Substitutions in a nanobody against a bacterial YdhG-like domain-containing protein

Target, the YdhG-like domain-containing protein: MSETNQCESLEAYFNAQPEKTKQALLKLKECNLEVIPNTTELFNYNIPAYTLVEEGKREQQIMIAGYENHVGFYPNSTTIEKFKTELNGNKTGKGTVQFPLDKPLPKELIIKMIKFRLELLNTTKT

Starting nanobody, numbered sequentially along the chain rather than by an antibody scheme: QVQLVETGGGLVQPGGSLRLSCTASGFSISTYPMTWYRQAPGKQRELVAVIWVRLNEINYTDSVRGRFTISRDNTKNMVYLQMNSLKPEDTAVYYCNVLIRSSWGQGTQVTVSS

In silico complex, binder last:
């Protein structure tokens, strides 16, 4: 699959979102770019994904998704567990958290979560 | 071809200072978070310091905060680690690295001994 085809799929995905969802999703994307400016943006399982290591696969990516009344943030189960106290006001799953559209995104918390996941994956264990 | 070359290590007495340099080639450091790690004998490599580019932030591990300073020179494509008030527990091989990539240099040995 070419980079051009991925770019068109990503553009279509963002443009298909309801306007309020699109704006929140773009803010969530920006949080990833602030931590990892040279990340690769991919389209995995019909949602945007951001690599945390060069050529990283699913577990080495963060995904985001738009929904009618929230955005989904997929920073891996280890990250959700690490921040579960800070996330106790949000719906969470094993590797997911929902951020409702009727509240501002908690940008500082999201950035901390991305930093944590990136640092964890870049730690050498030998 | 991405390369990272660390220099500036050596033998120093406790309380002394060293300045480590990291020369990067094959990419521009201006857009990547740059790090220093260290590995003491028989231990895991541990993070020492990070420059976060777009966040305009610097983070240090607790054991070096106030004593070590990470900096960079984008014009020379170099990263530095100024190490002051050195302690025997700072003895390690020091590596610079770029987050998101798994490229490692050879490292530079720092030995703090009385």
């Amino acid at each position: 699959m070419s980079e051009t085809n991925q770019c068109e799929s990503l553009e279509a995905y963002f443009n298909a979102q309801p306007e309020k969802t699109k704006q929140a999703l773009l803010k969530l994307k920006e949080c990833n770019l602030e931590v990892i400016p040279n990340t690769t943006e991919l389209f995995n399982y019909n949602i945007p994904a951001y690599t945390l290591v060069e050529e990283g696969k699913r577990e080495q990516q963060i995904m985001i998704a738009g929904y009618e009344n929230h955005v989904g943030f997929y920073p891996n189960s280890t990250t959700i567990e690490k921040f579960k106290t800070e996330l106790n006001g949000n719906k969470t799953g094993k590797g997911t958290v929902q951020f409702p559209l009727d509240k501002p995104l908690p940008k500082e918390l999201i950035i901390k979560m991305i930093k944590f996941r990136l640092e964890l994956l870049n730690t050498t264990k030998t | 071809q991405v390369q990272l070359v660390e220099t500036g290590g050596g033998l120093v007495q406790p309380g002394g200072s060293l300045r480590l340099s990291c020369t990067a080639s094959g990419f521009s450091i201006s857009t990547y978070p740059m790090t220093w790690y260290r590995q003491a004998p028989g231990k895991q490599r541990e993070l020492v310091a990070v420059i976060w580019v777009r966040l305009n932030e610097i983070n240090y591990t607790d054991s070096v905060r106030g004593r070590f300073t990470i900096s960079r020179d984008n014009t020379k494509n170099m990263v530095y680690l100024q190490m002051n008030s050195l302690k025997p527990e700072d003895t390690a091989v020091y590596y610079c690295n770029v987050l998101i990539r798994s490229s490692w240099g050879q490292g530079t040995q720092v030995t703090v001994s009385s």

All structures and binding outcomes described here were computed, not measured.

1. The first mutant carried T31->D in the nanobody's CDR1, where threonine only grazed the target's loop residues P37 and N38. The substitution was predicted to be beneficial, and the mutant became the running best. D31 formed a hydrogen bond involving the backbone with target N38, while nanobody R101 stopped resting against target E54. A firmer attachment to the N38 loop may explain the gain.

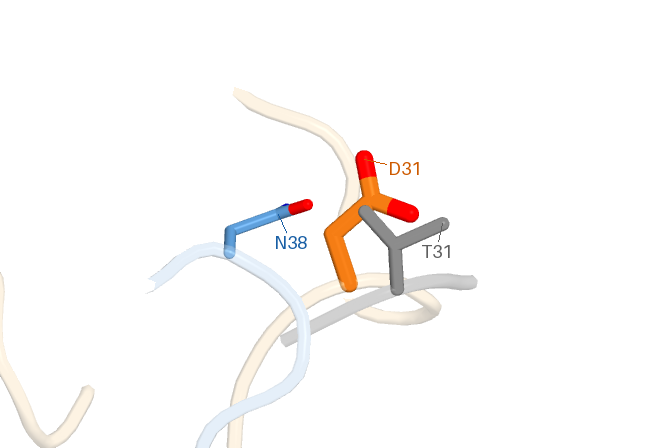
T31->D near target N38, with the old side chain in gray, the new one in orange and target residues in blue. Each close-up shows one of several predicted models, with close polar atoms joined by dashes; a bond that most other predictions lack is treated as absent in the text.

2. Next came W52->Y in CDR2, where tryptophan lay against the target's helical residues V35, K115, L118 and E119. This was expected to enhance affinity and was carried forward. Tyrosine gave up L118 but kept the other contacts and hydrogen-bonded to E119, as nanobody N59 now did too. A ring tipped with a hydroxyl probably suited this surface, covering its nonpolar parts while offering a donor to the carboxylate.

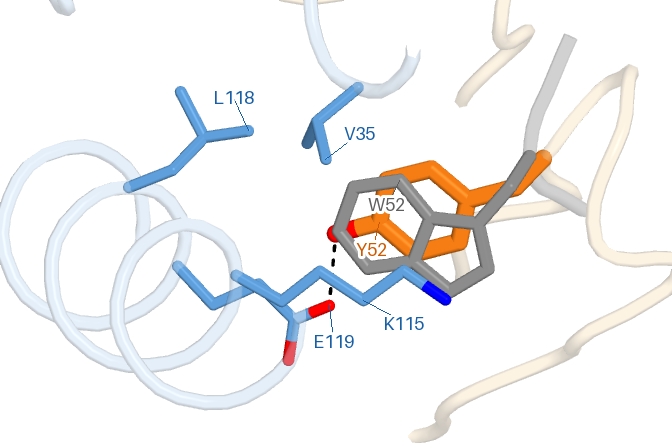
W52->Y with target V35, K115, L118 and E119.

3. In CDR3, L99 touched target L118 and made a backbone hydrogen bond with target N38. The L99->Y mutant was predicted to be strongly deleterious and was set aside. No reliable binding arrangement emerged, perhaps because a long, rigid ring could not fit where leucine had sat.

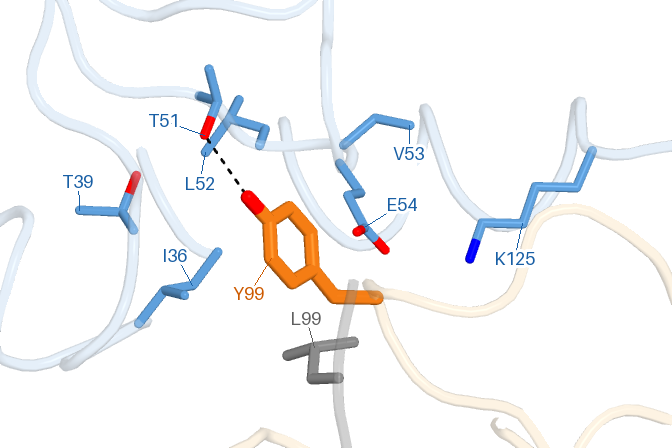
L99->Y among target I36, T39, T51, L52, V53, E54 and K125.

4. Y52->R replaced the CDR2 tyrosine that covered target V35 and K115 and hydrogen-bonded to target E119. A large reduction in affinity was expected, and tyrosine stayed. The mutant could not be placed on the target with confidence. Arginine might in principle pair with E119, but it lacks the aromatic ring and would bring a positive charge close to K115.

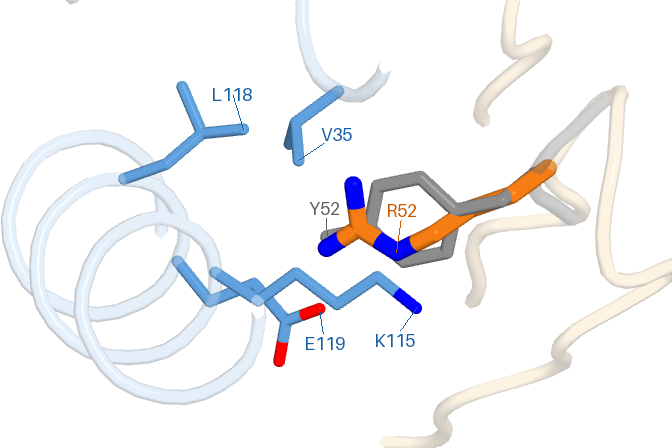
Y52->R laid onto the earlier design's pose, with target V35, K115, L118 and E119.

5. S103, in CDR3, had only a glancing contact with target E54. The prediction for S103->R was neutral, so the running best was unchanged. Arginine likewise only brushed E54 and formed no salt bridge, which suggested that this position lay too far out on the rim to matter much.

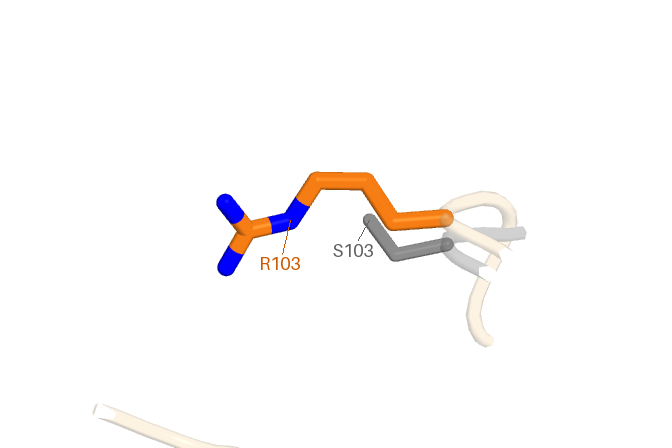
S103->R, with no target residue close enough to be drawn.

6. Y52->F removed just the hydroxyl from the nanobody tyrosine, which lay against target V35, K115 and E119 and hydrogen-bonded to the last. It was predicted to be highly deleterious and was not kept. No dependable complex was obtained. The hydrogen bond was the likeliest loss, although the original tryptophan had managed without one, possibly because its larger ring also reached target L118.

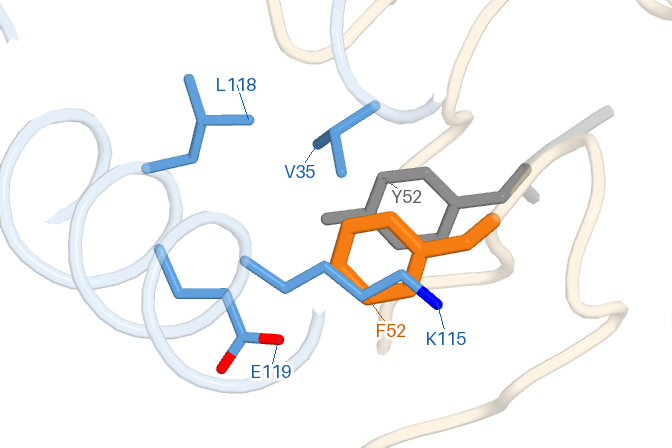
Y52->F with target V35, K115, L118 and E119.

7. I100->G removed a CDR3 side chain that nestled among target I36, N38, L52 and V53, at a position whose backbone paired with that of target E54. Affinity was expected to fall, and isoleucine was retained. Glycine preserved the backbone pairing and added a backbone hydrogen bond with target N122, but the side-chain contacts vanished. Hydrogen bonds apparently could not make up for leaving this largely hydrophobic patch uncovered.

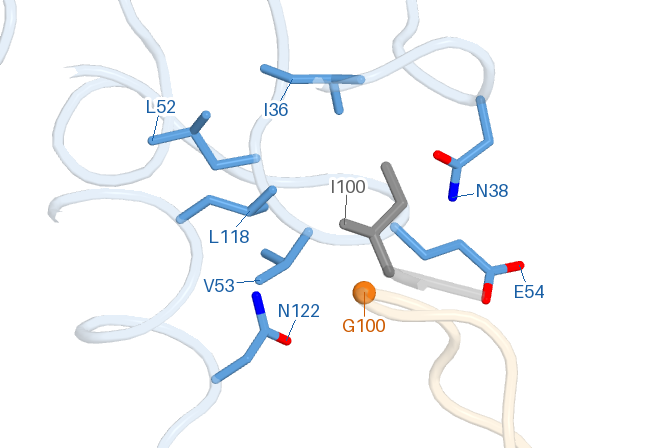
I100->G with target I36, N38, L52, V53, E54, L118 and N122.

8. E57, in CDR2, formed a salt bridge with target K115, and E57->K reversed its charge. The model predicted a strongly deleterious effect, leaving the running best in place. The mutant found no convincing position on the target, plausibly because an attraction had become a repulsion between lysines.

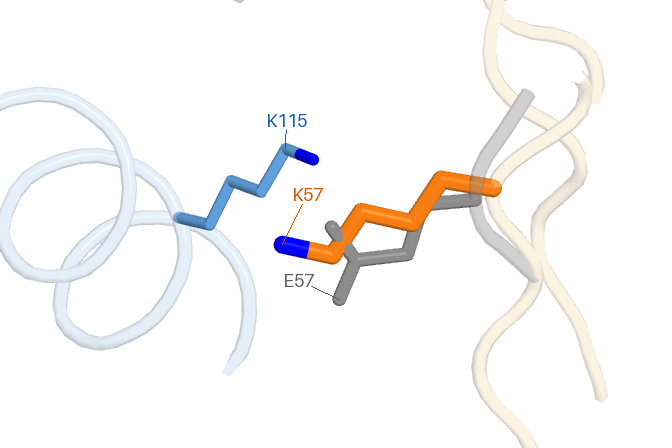
E57->K laid onto the earlier design's pose, with target K115.

9. Back in CDR1, Y32->R replaced a ring that leaned on target P37 and N38. This substitution was expected to enhance affinity greatly, and the mutant became the running best. R32 touched only N38, but neighbouring nanobody P33 now reached N38 too. Framework R45 also engaged the target's C-terminal tail, lying against K125 and hydrogen-bonding to the backbone of T126. Since arginine itself gained no partner, removing the ring may have let the nanobody settle differently.

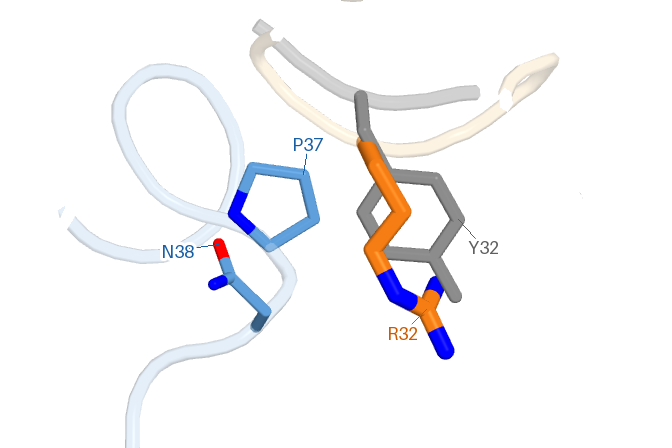
Y32->R with target P37 and N38.

10. R32->I put a branched, uncharged side chain in place of the nanobody arginine that rested on target N38. It was predicted to be neutral, and arginine remained. Isoleucine still touched N38, although nanobody P33 and I100 no longer did. Positive charge therefore seemed unnecessary at this position.

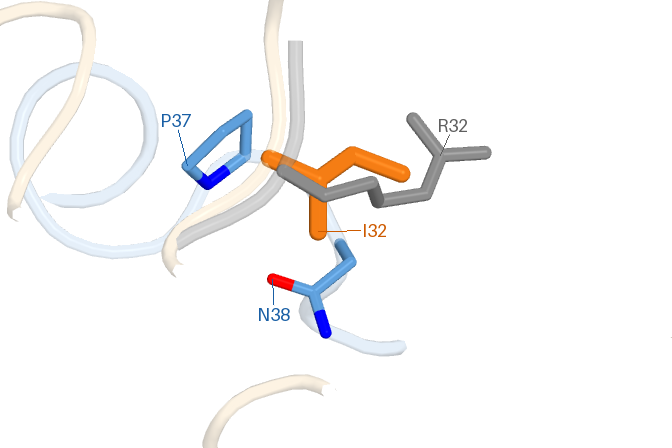
R32->I with target P37 and N38.

11. V50, in CDR2, lay just within reach of target E119. With V50->E, a severe loss of affinity was expected, and the mutant was dropped. Its placement on the target was unreliable. A likely cause was the new carboxylate beside E119, where it could repel the very residue that nanobody Y52 bonded to.

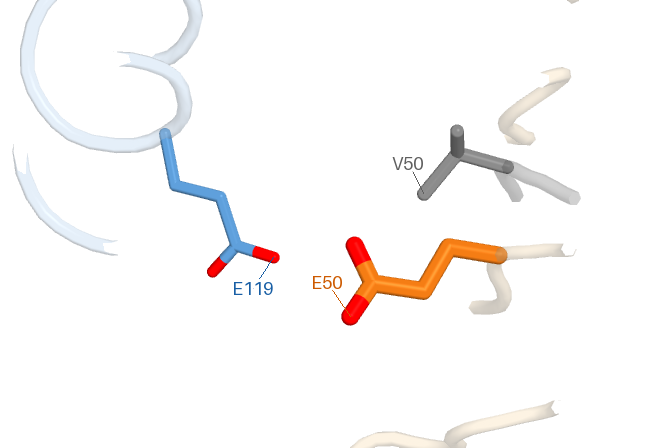
V50->E near target E119.

12. R32->K exchanged the CDR1 arginine touching target N38 for another long, basic residue. No appreciable change in affinity was predicted, and the running best stood. Lysine made the same contact. With arginine, isoleucine and lysine all faring alike, the earlier gain appeared to owe more to losing tyrosine than to any particular replacement.

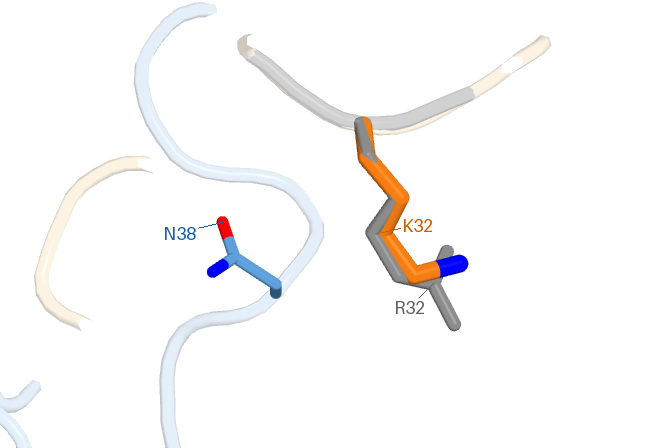
R32->K with target N38.

13. V53->L lengthened a CDR2 side chain that only skimmed target P37. The substitution was predicted to be markedly deleterious and was discarded. Leucine held no lasting contact with the target, and nanobody P33, Q44 and R54 lost their contacts with target N38, T124 and P37, respectively. Valine may have supported the shape of the loop, though the contacts alone did not explain so large an effect.

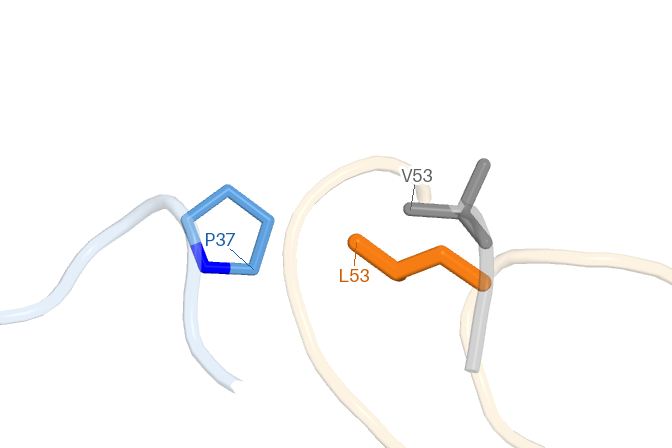
V53->L near target P37.

14. E57->D shortened the CDR2 acid that paired with target K115. This mutant was predicted to be neutral, so glutamate was kept. Aspartate maintained the salt bridge and lay against the lysine. Elsewhere, nanobody R54 gained a salt bridge with target E34 but left target P37. The negative charge seemed to matter more than side-chain length.

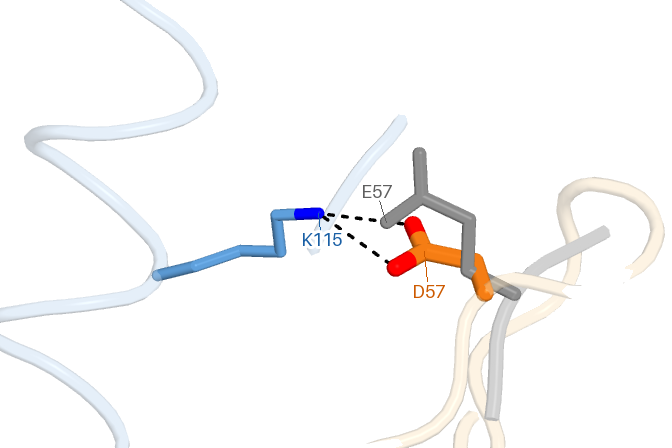
E57->D with target K115.

15. Y52->F was tried again, now with R32 in the nanobody, where the tyrosine still contacted target V35 and K115 and hydrogen-bonded to target E119. Affinity was expected to drop sharply, and tyrosine stayed. Once more there was no trustworthy complex, reinforcing the inference that a ring of this size needed its hydroxyl.

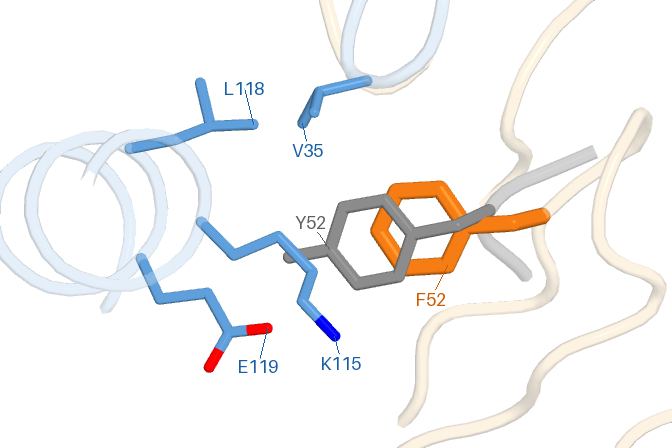
Y52->F laid onto the earlier design's pose, with target V35, K115, L118 and E119.

16. L99->Q introduced an amide in CDR3, where leucine lay against target L118 and N122 and made a backbone hydrogen bond with target N38. The substitution was predicted to be deleterious and was not adopted. The nanobody shifted on the target: Q99 still touched L118, but its backbone now paired with target E54, and nanobody P33 moved from target P37 and N38 to L118. Taken with the tyrosine mutant, this suggested that a compact nonpolar side chain helped hold the loop in register.

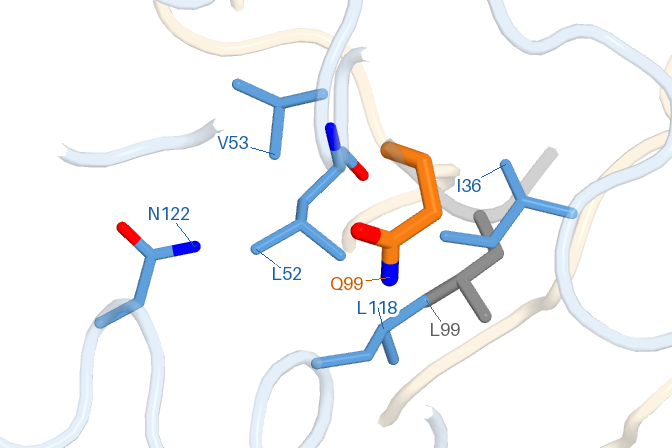
L99->Q with target I36, L52, V53, L118 and N122.

17. I100->T placed a smaller, polar residue at the CDR3 position that filled the patch of target I36, N38, L52 and V53. A large loss of affinity was expected, and the running best was unchanged. Threonine kept only the backbone pairing with target E54, and contacts of nanobody P33 and R45 were lost as well. Its branched shape resembles that of isoleucine, but it was probably too short and too polar for this patch.

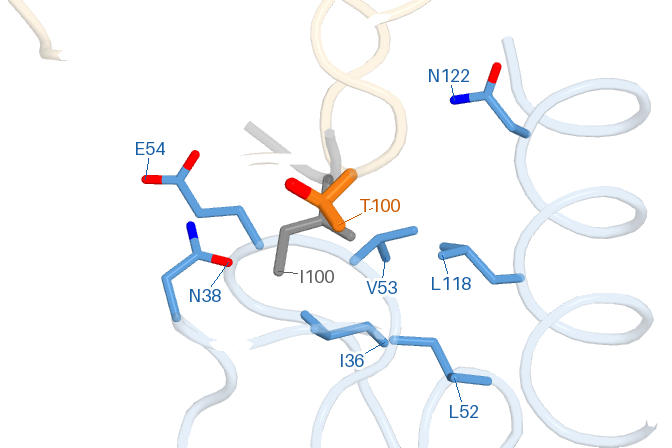
I100->T with target I36, N38, L52, V53, E54, L118 and N122.

18. I100->R offered a long, charged side chain to the same target patch, where isoleucine touched I36, N38, L52 and V53. It was predicted to be strongly deleterious and was rejected. Yet arginine made extensive contacts, lying along target I36, T39, L52, V53 and E54 and hydrogen-bonding to T51 and the backbones of N38 and V53. These contacts did not explain the result. Burying a charge may have been costly, and framework Y37 also lost its hydrogen bond to target N122 and its contact with target K125.

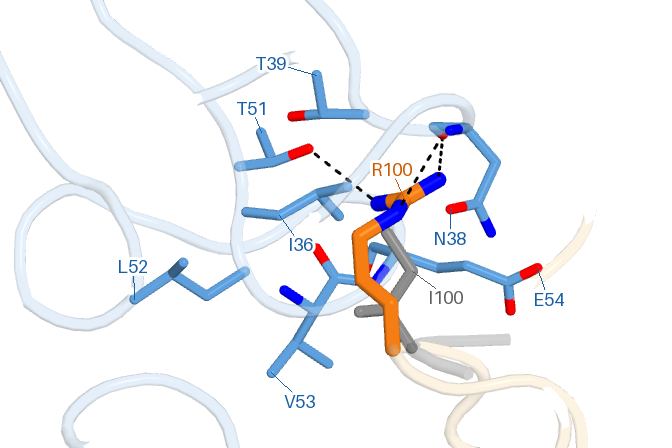
I100->R with target I36, N38, T39, T51, L52, V53 and E54.

19. E57->Y put an uncharged ring in place of the CDR2 glutamate that formed the salt bridge with target K115. The mutant was expected to reduce affinity greatly and was not carried forward. No well-defined complex resulted. Of the residues tried here, only the acids were tolerated, which pointed to a need for the ion pair.

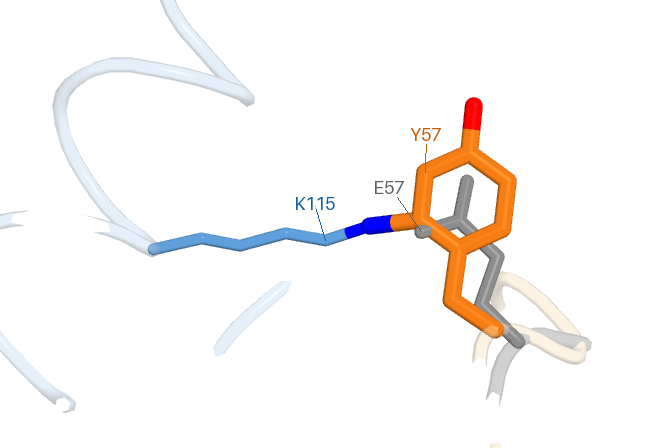
E57->Y near target K115.

The best design overall was mutant 9, which combined T31->D, W52->Y and Y32->R. It had a confidently modelled interface and was expected to bind far more strongly than the starting nanobody.

Final sequence: QVQLVETGGGLVQPGGSLRLSCTASGFSISDRPMTWYRQAPGKQRELVAVIYVRLNEINYTDSVRGRFTISRDNTKNMVYLQMNSLKPEDTAVYYCNVLIRSSWGQGTQVTVSS

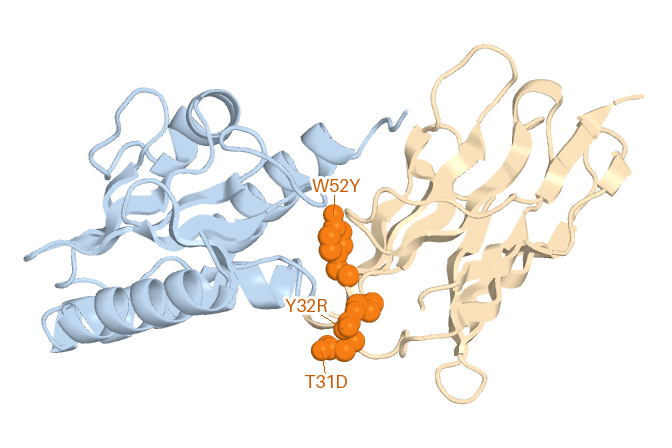
The whole final complex, with the target in pale blue, the nanobody in pale orange and the side chains that differ from the start as orange spheres.

Against the target's helical surface of V35, K115 and E119, the predictions favored tyrosine at nanobody position 52, able both to cover the surface and to hydrogen-bond to E119. They also favored an acid, either glutamate or aspartate, at position 57 opposite K115. In CDR3 they preferred aliphatic side chains: leucine at 99 against target L118, and isoleucine at 100 in the patch of target I36, L52 and V53, with its backbone paired to target E54. Near target N38, they favored aspartate over threonine at position 31, although its hydrogen bond did not persist in the final model, and arginine, lysine or isoleucine over tyrosine at 32. Framework Y37, Q44, R45, L47 and W104 held the target's C-terminal end in the model, but were never varied.

The predictions disfavored phenylalanine or arginine at nanobody position 52, loss of the negative charge at 57, glutamate at 50 beside target E119, and leucine in place of valine at 53. They also argued against tyrosine or glutamine at 99, and against a small, polar or charged residue at 100, even one that added hydrogen bonds.